# Editing a minibinder against a DUF4259 domain-containing protein

The site on this DUF4259 domain-containing protein set acidic side chains beside loops bearing tryptophan, histidine and tyrosine. Carboxylates are costly to strip of water, whereas aromatic rings offer surface worth burying, so a binder had to cover the rings while leaving the charges solvated or paired.

Target sequence: MGTWDIGPFDNDTAADWCGTLDDASLEARQGLVHDTLAGAVGTTDELDADVAAEAVAAAALVATQFPGGERAHPHYGPDEPLPDLTGLRALALQTLDRVVTEPSELLELWEESGEGNLWQSGIDRLRTVLAPTPPGEQLAPNLLPAAPVDAPGRPS

Starting binder: RLLRRYGAKISREDYERELRLVEEALRRVRDPEAREALELLREAYRDVYRRPGDSLQGPGIMHRLHKKIAKLVPGEVEPPEELYEEMRRARRR

A model of the two together, with the target as the first chain:
């Protein structure tokens, strides 16, 4: 896998994956992002580095749609519009947890490179954006009983 | 291995030709977004040309940049599909 920096889109695997998003219809892109994230989370044996690299790129795209999210690289990231991905927030977090949890080939490769700490700090920044964070959501004055996000009568 | 360079026996003449075409396009193209993509593509071809089998960038990003430029400024470049397919084939090794 050709990789030239630590960012989510700074590798040739992510570039090819972004190409598949650009080639798909707008309405298909949410499913592609979902399936990429779910594929990583669903891997219980060693997580292949290419699968993990695509999943990190997918999680980064989800993060762009939340406060504090960094934009995708203007040329290495996808060129076509993305649909609403905000419903994938929890799955993207689970994906980033999976990517940094053994057995993970991408994690092993970054640790062997000597830049594992720098790479992991980038992953942690994505996790911070995707986590339910105190500053933005904690201060929201909208503690409405029937918030559109959930129906209060169905938490497990 | 993540910083693994591409090691493919791809014709130096093919890289030289494509690099010249990119440089020629940079002399003509005025669209700022297309120029940025061309500059990135030029540097990728220069890296592969100087260090065949040891470059950091590969067919994924190079092909996408090339296709992006072709969309932004139709008629200025043509992505060399066979070259990128050969590079992808070599990557799978």
């Amino acid at each position: 896998m050709g990789t030239w920096d630590i960012g989510p889109f700074d590798n040739d695997t992510a570039a090819d994956w972004c190409g598949t998003l650009d080639d798909a219809s707008l309405e298909a892109r949410q499913g592609l992002v979902h399936d990429t994230l779910a594929g990583a989370v669903g891997t219980t044996d060693e997580l292949d580095a290419d699968v993990a690299a695509e999943a990190v790129a997918a999680a980064a795209l989800v993060a762009t749609q939340f406060p504090g999210g960094e934009r995708a690289h203007p040329h290495y990231g996808p060129d076509e519009p993305l649909p609403d991905l905000t419903g994938l927030r929890a799955l993207a977090l689970q994906t980033l947890d999976r990517v940094v949890t053994e057995p993970s080939e991408l994690l092993e490769l970054w640790e062997e490179s000597g830049e594992g700490n720098l790479w992991q700090s980038g992953i942690d920044r994505l996790r911070t954006v995707l986590a339910p964070t105190p500053p933005g959501e904690q201060l929201a004055p909208n503690l409405l009983p029937a918030a559109p996000v959930d129906a209060p009568g169905r938490p497990s | 291995r993540l910083l693994r360079r591409y090691g493919a026996k791809i014709s130096r003449e093919d890289y030289e030709r494509e690099l010249r075409l990119v440089e020629e396009a940079l002399r003509r193209v005025r669209d700022p977004e297309a120029r940025e993509a061309l500059e990135l593509l030029r540097e990728a071809y220069r890296d592969v040309y100087r260090r065949p089998g040891d470059s950091l960038q590969g067919p994924g990003i190079m092909h996408r940049l090339h296709k992006k430029i072709a969309k932004l400024v139709p008629g200025e470049v043509e992505p060399p599909e066979e070259l990128y397919e050969e590079m992808r084939r070599a990557r799978r090794r």

All structures and binding outcomes here were predicted by computer, with none measured. Each trial edited the best binder so far, called the parent, and was compared with it.

## Trial 1: Gln57 to Tyr and Pro59 to Ala

Predicted affinity decreased with these two edits. In a binder loop, Gln57 had rested against target Trp4, but tyrosine found no lasting partner. Ala59, in helix 4, formed a backbone hydrogen bond to target Asp12, which proline had only grazed. The lost packing may have outweighed that bond.

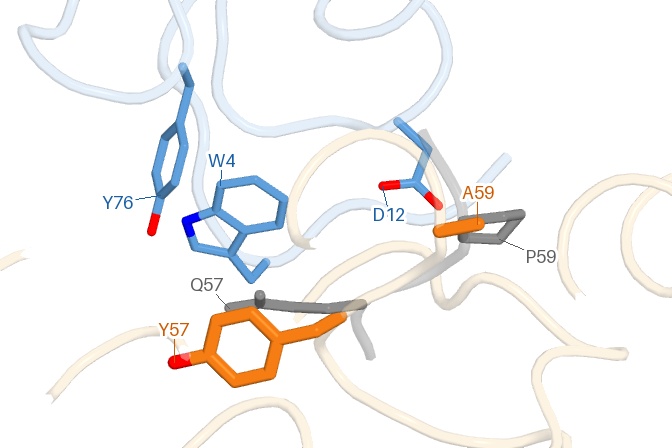
Gln57 to Tyr and Pro59 to Ala near target Trp4, Asp12 and Tyr76, with old side chains gray, new ones orange and target residues blue. Here and below, any dashes link polar atoms that lie close in one sampled model; the discussion ignores those that don't recur across predictions.

## Trial 2: Gln57 to Val and Lys68 to Gln

The pair left predicted affinity essentially unchanged, and the parent was retained. Valine still lay against target Trp4. In binder helix 4, Gln68 kept lysine's hydrogen bond to the target Pro74 backbone, lost the salt bridge to Asp79, and packed against His75 instead of bonding to it. New packing by binder Ala37 and Ile61 may have compensated.

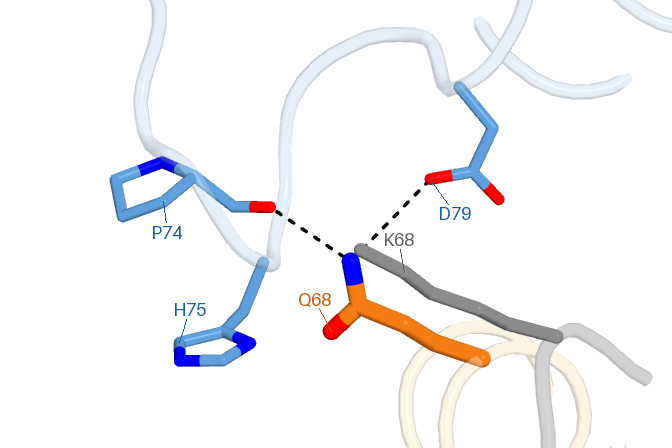
Lys68 to Gln beside target Pro74, His75 and Asp79.

## Trial 3: Ala37 to Ser and Gly60 to Asn

Together these edits were predicted to weaken binding. Ser37, in binder helix 3, gained a hydrogen bond to target His75, and Asn60, in helix 4, added one to Asp12. However, the binder shifted, breaking its Lys68 bond to target His75 and its Arg88 salt bridge to Asp16. The new bonds apparently came at the expense of existing ones.

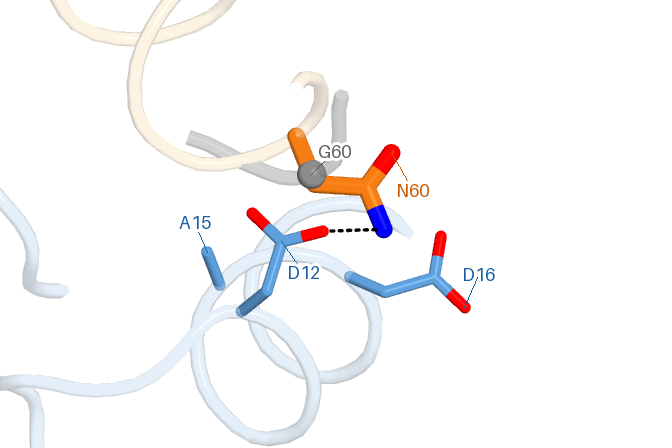
Gly60 to Asn beside target Asp12, Ala15 and Asp16.

## Trial 4: Glu36 to Gln and Gly58 to Asn

A large predicted loss followed. In the parent, Glu36 of helix 3 had hydrogen-bonded to target His75, and loop residue Gly58 had brushed Asp12. The variant could not be placed reliably, so its contacts were unknown. Glycine permits unusual backbone angles, which the loop may have needed.

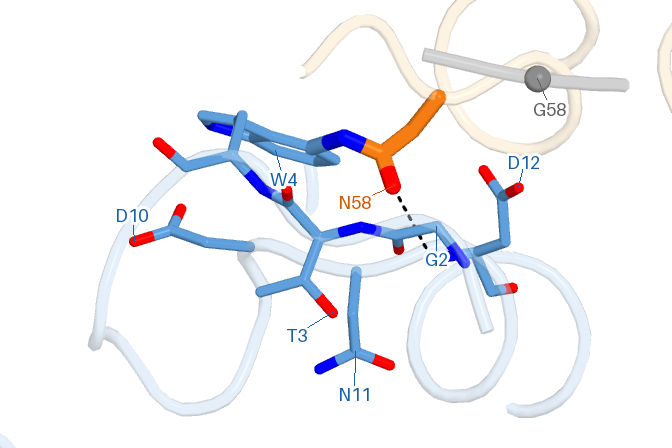
Gly58 to Asn near target Trp4, Asn11 and Asp12.

## Trial 5: Leu3 to Ala and Lys68 to Tyr

Predicted affinity decreased sharply, and the binding position became uncertain. Binder Leu3, in helix 1, had lacked a consistent partner, whereas Lys68 had linked target Pro74, His75 and Asp79. A rigid, neutral ring may have fitted that loop poorly, although the edits were not tested separately.

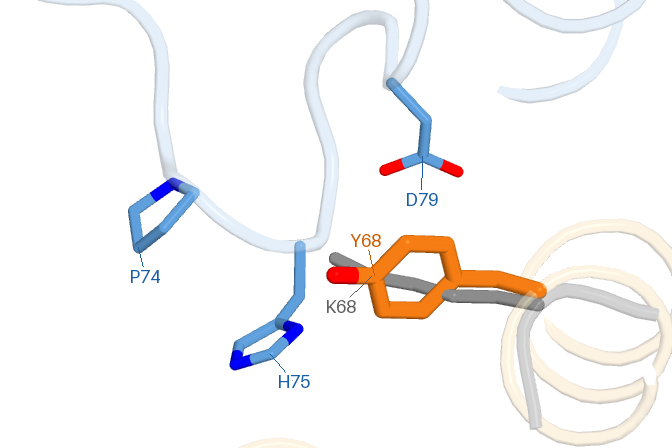
Lys68 to Tyr, overlaid on the parent's pose, with target Pro74, His75 and Asp79.

## Trial 6: Tyr6 to Phe and Arg64 to Pro

This combination was predicted to weaken binding greatly, and no dependable complex emerged. Binder Tyr6, in helix 1, had made no stable contact. Arg64, in helix 4, had paired with target Asp22 and Asp79 and bonded to the backbone of Tyr76 and Gly77. Proline could supply none of this and probably distorted the helix too.

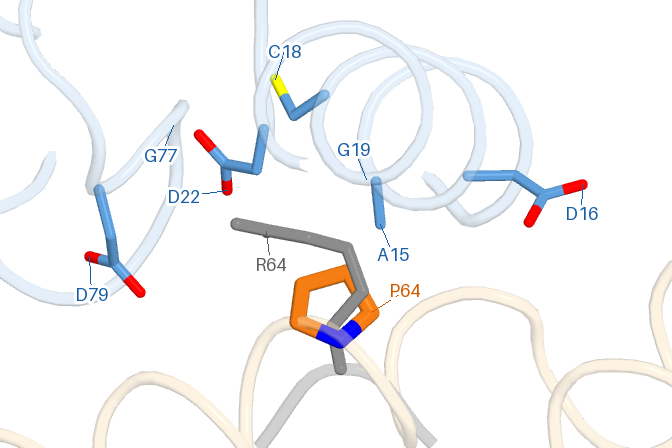
Arg64 to Pro among target Ala15, Asp22, Gly77 and Asp79.

## Trial 7: Glu36 to Asn and Arg64 to Thr

The result was a large predicted loss, with no trustworthy bound arrangement. Both binder side chains became shorter and neutral. Asn36 plausibly fell short of target His75, while Thr64 lacked the length with which arginine had spanned the target's helix and loop.

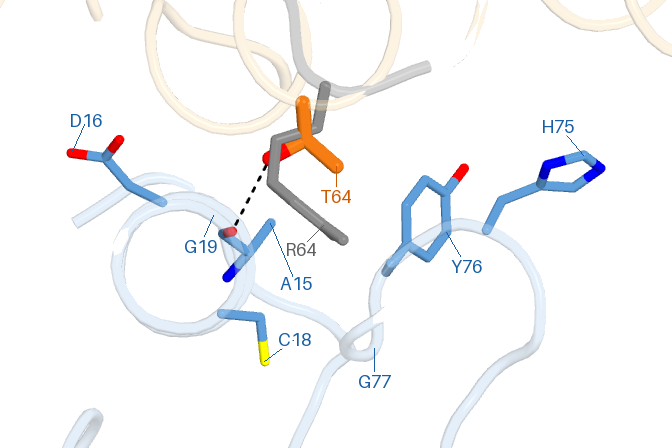
Arg64 to Thr near target Ala15, Cys18, Tyr76 and Gly77.

## Trial 8: Leu3 to Tyr and Gln57 to Tyr

Predicted affinity increased, and this variant became the parent. Binder Tyr3 lightly touched target Met1, Gly2 and Thr3, while Tyr57 took over glutamine's packing against Trp4. Binder Leu2 and Leu65 also gained packing against target Thr3 and His75, respectively. Tyr57 had missed Trp4 in trial 1, so its placement seemed to depend on the accompanying edit.

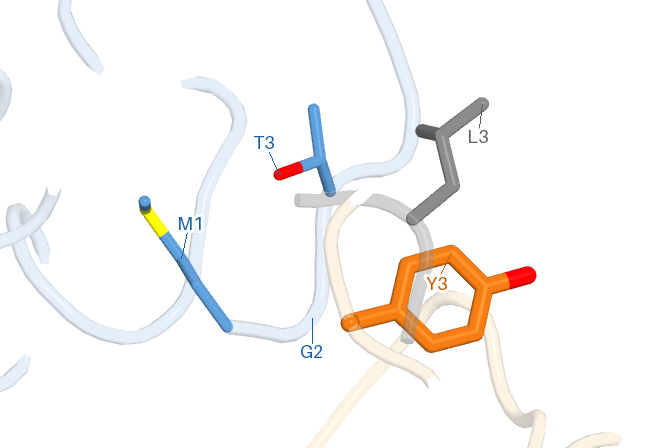
Leu3 to Tyr, with the old binder overlaid on the new pose, beside target Met1, Gly2 and Thr3.

## Trial 9: Glu36 to Gly and Lys68 to Glu

These edits brought a predicted loss. Glycine gave up the hydrogen bond and packing with target His75. Binder Glu68 merely skimmed that histidine and lost lysine's bonds, including the salt bridge to target Asp79, which probably repelled the new carboxylate.

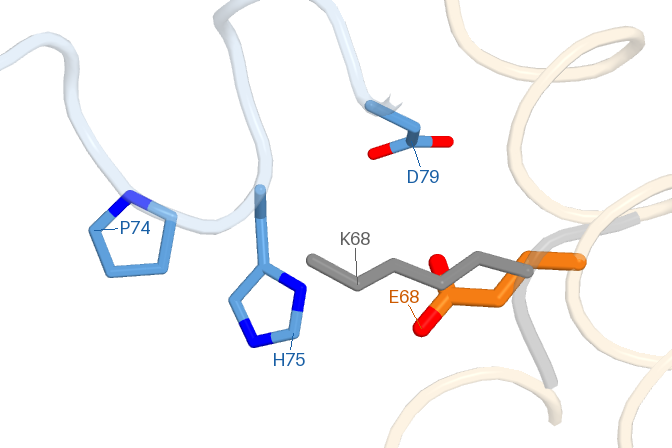
Lys68 to Glu facing target Pro74, His75 and Asp79.

## Trial 10: Tyr3 to Glu and Lys68 to Arg

Predicted affinity decreased steeply. Binder Arg68 preserved the bonds to target Pro74 and Asp79, but Glu3 had no regular partner, and neither Arg68 nor binder Glu36 now hydrogen-bonded to target His75. Helix 1 gained other contacts, so the size of the loss was only partly explained.

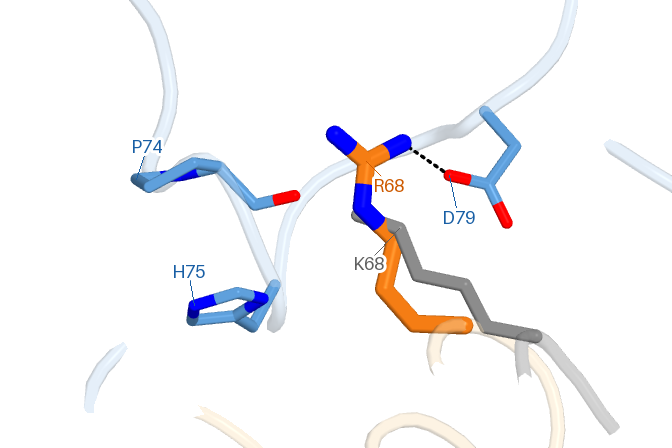
Lys68 to Arg beside target Pro74, His75 and Asp79.

## Trial 11: Tyr57 to Leu and Lys71 to Tyr

Binding was predicted to weaken substantially. Leucine still met target Trp4, but Tyr71, in binder helix 4, forfeited lysine's salt bridge to target Glu80. Hydrogen bonds from binder Leu56 and Arg64 to the backbone of target Thr3 and Tyr76 also disappeared, suggesting that the interface had loosened in several places.

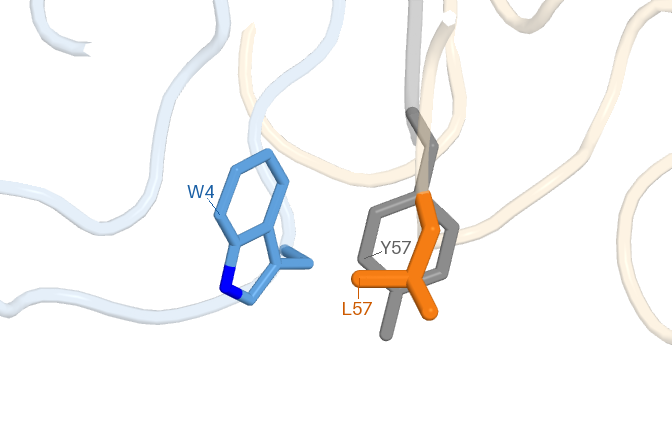
Tyr57 to Leu beside target Trp4.

## Trial 12: Tyr3 to Leu and Glu76 to Tyr

The two edits decreased predicted affinity. Binder position 76, in a loop, made no persistent contact before or after. Leu3 settled against target Leu109 as the binder moved, and its loop lost both the Leu56 bond to target Thr3 and the Tyr57 packing against Trp4. New contacts elsewhere apparently did not compensate.

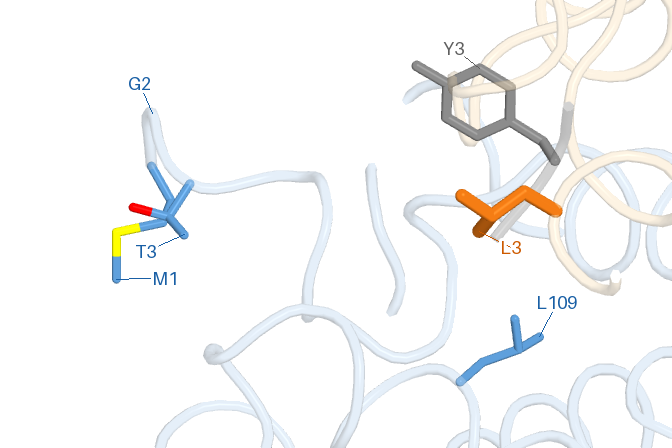
Tyr3 to Leu with target Met1, Gly2, Thr3 and Leu109.

## Trial 13: Arg5 to Lys and Pro59 to Arg

A heavy predicted loss resulted. Lys5, in binder helix 1, turned a glancing contact with target Glu105 into a salt bridge, and Arg59 formed another with target Asp16. Meanwhile Arg88 and Arg91, in binder helix 5, both lost their bridges to Asp16. The added arginine may have competed for an acid that already had partners.

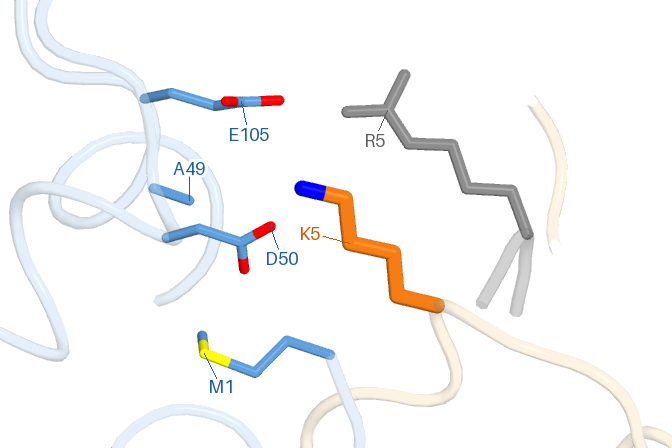
Arg5 to Lys near target Met1, Asp50 and Glu105.

## Trial 14: Leu56 to Asn and Arg64 to Lys

This pair gave a predicted gain and was carried forward. In the binder loop, Asn56 kept the backbone bond to target Thr3 and the packing against Trp4. Binder Lys64 let go of target Asp22 but retained Asp79, packed against Tyr76 and bonded to the backbone of His75 and Gly77. Its compact ammonium group may have suited those loop carbonyls, though neither edit was isolated.

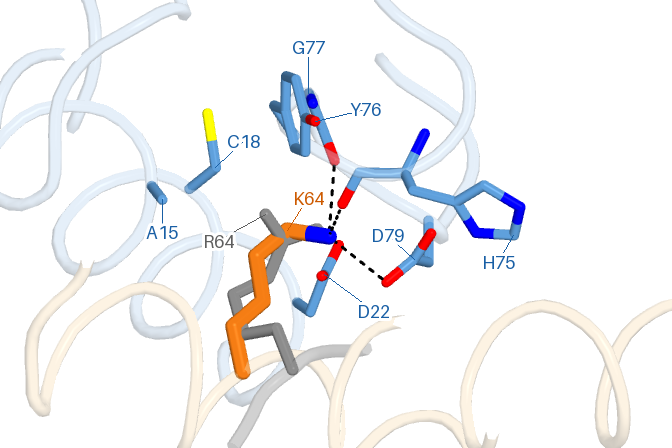
Arg64 to Lys among target Asp22, His75, Tyr76, Gly77 and Asp79.

## Trial 15: Gly58 to Ala and Lys68 to Glu

Predicted affinity decreased severely, and the binder's placement was unresolved. The parent's Gly58 had made a backbone hydrogen bond to target Asp12. As in trial 9, Glu68 probably opposed the charge of target Asp79, and alanine may also have strained the binder loop.

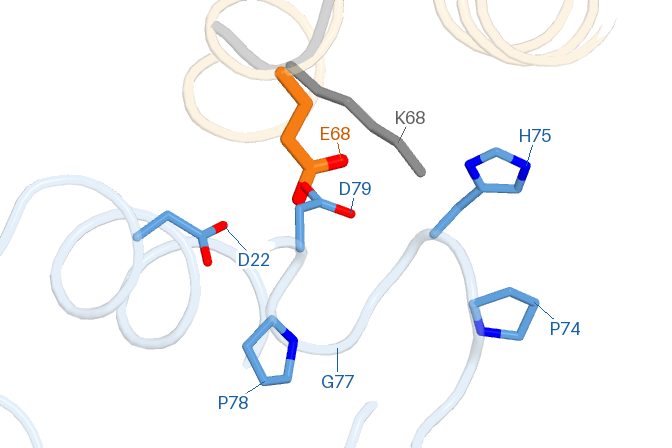
Lys68 to Glu, overlaid on the parent's pose, near target Pro74, His75 and Asp79.

## Trial 16: Arg5 to Phe and Lys64 to Ser

The outcome was a large predicted loss. Binder Phe5 exchanged salt bridges with target Asp48 and Glu105 for a faint touch on Met1. Ser64 kept none of lysine's contacts. Removing either positive charge from this acidic interface could have been costly.

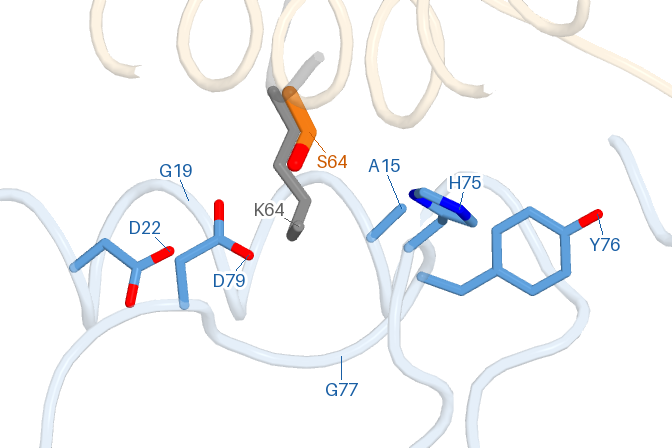
Lys64 to Ser near target Ala15, His75, Gly77 and Asp79.

## Trial 17: Asn56 to Lys and Gly60 to Asn

These edits were predicted to strengthen binding, and both were kept. Binder Lys56 preserved the contacts with target Thr3 and Trp4. Asn60 retained glycine's backbone bond to target Asp12, added bonds to that residue's side chain and backbone, and nestled against Asp12, Ala15 and Asp16. The binder shifted and shed some helix 1 contacts. Unlike in trial 3, its Lys68 stayed bonded to target His75, which may help explain the different outcome.

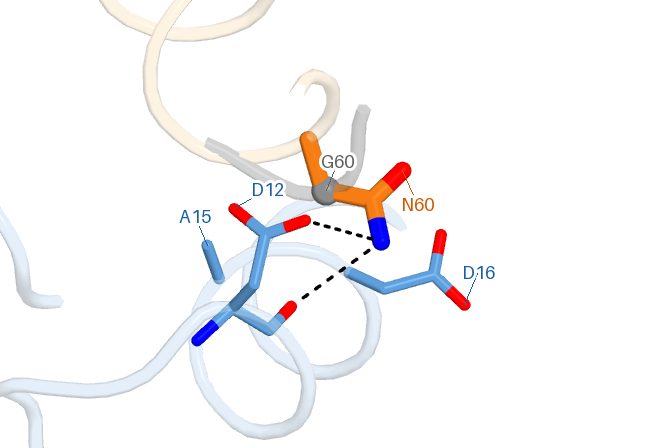
Gly60 to Asn with target Asp12, Ala15 and Asp16.

## The final design

The variant from trial 17 was the best overall, with a large predicted gain over the start. Its net edits were Leu3 to Tyr, Leu56 to Lys, Gln57 to Tyr, Gly60 to Asn and Arg64 to Lys.

Final binder: RLYRRYGAKISREDYERELRLVEEALRRVRDPEAREALELLREAYRDVYRRPGDSKYGPNIMHKLHKKIAKLVPGEVEPPEELYEEMRRARRR

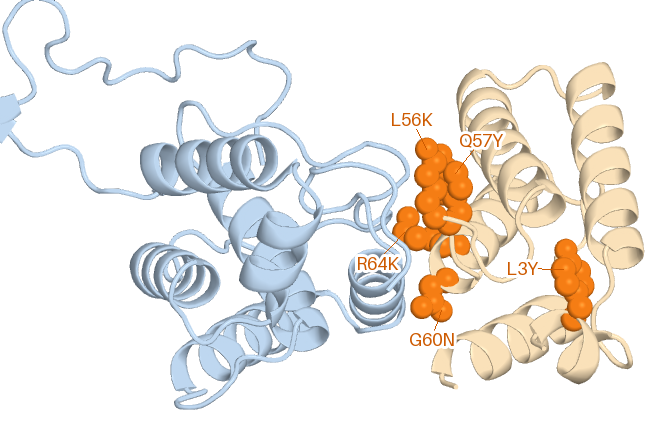
The final complex, with the target pale blue, the binder pale orange and side chains that differ from the start as orange spheres.

## What this target wants from a binder

The predictions favored long, positive side chains along binder helix 4, with Lys64 and Lys68 meeting target Asp79 and the nearby backbone, and Lys71 meeting Glu80. Earlier in that helix, Asn60 supplied an amide for target Asp12. Hydrophobic binder residues Leu40, Tyr57 and Ile61 together covered target Trp4, His75 and Tyr76, while binder Glu36 hydrogen-bonded to His75. Binder position 56 held target Thr3 through its backbone and accepted varied side chains.

The predictions disfavored binders with proline or short residues at 64, glutamate, tyrosine or arginine at 68, or replacements for Glu36, Gly58 or Pro59. Because edits came in pairs, these preferences remained inferences. Tyr57 and Asn60 each appeared in both a predicted loss and a predicted gain, and were favored when the main contacts around them survived.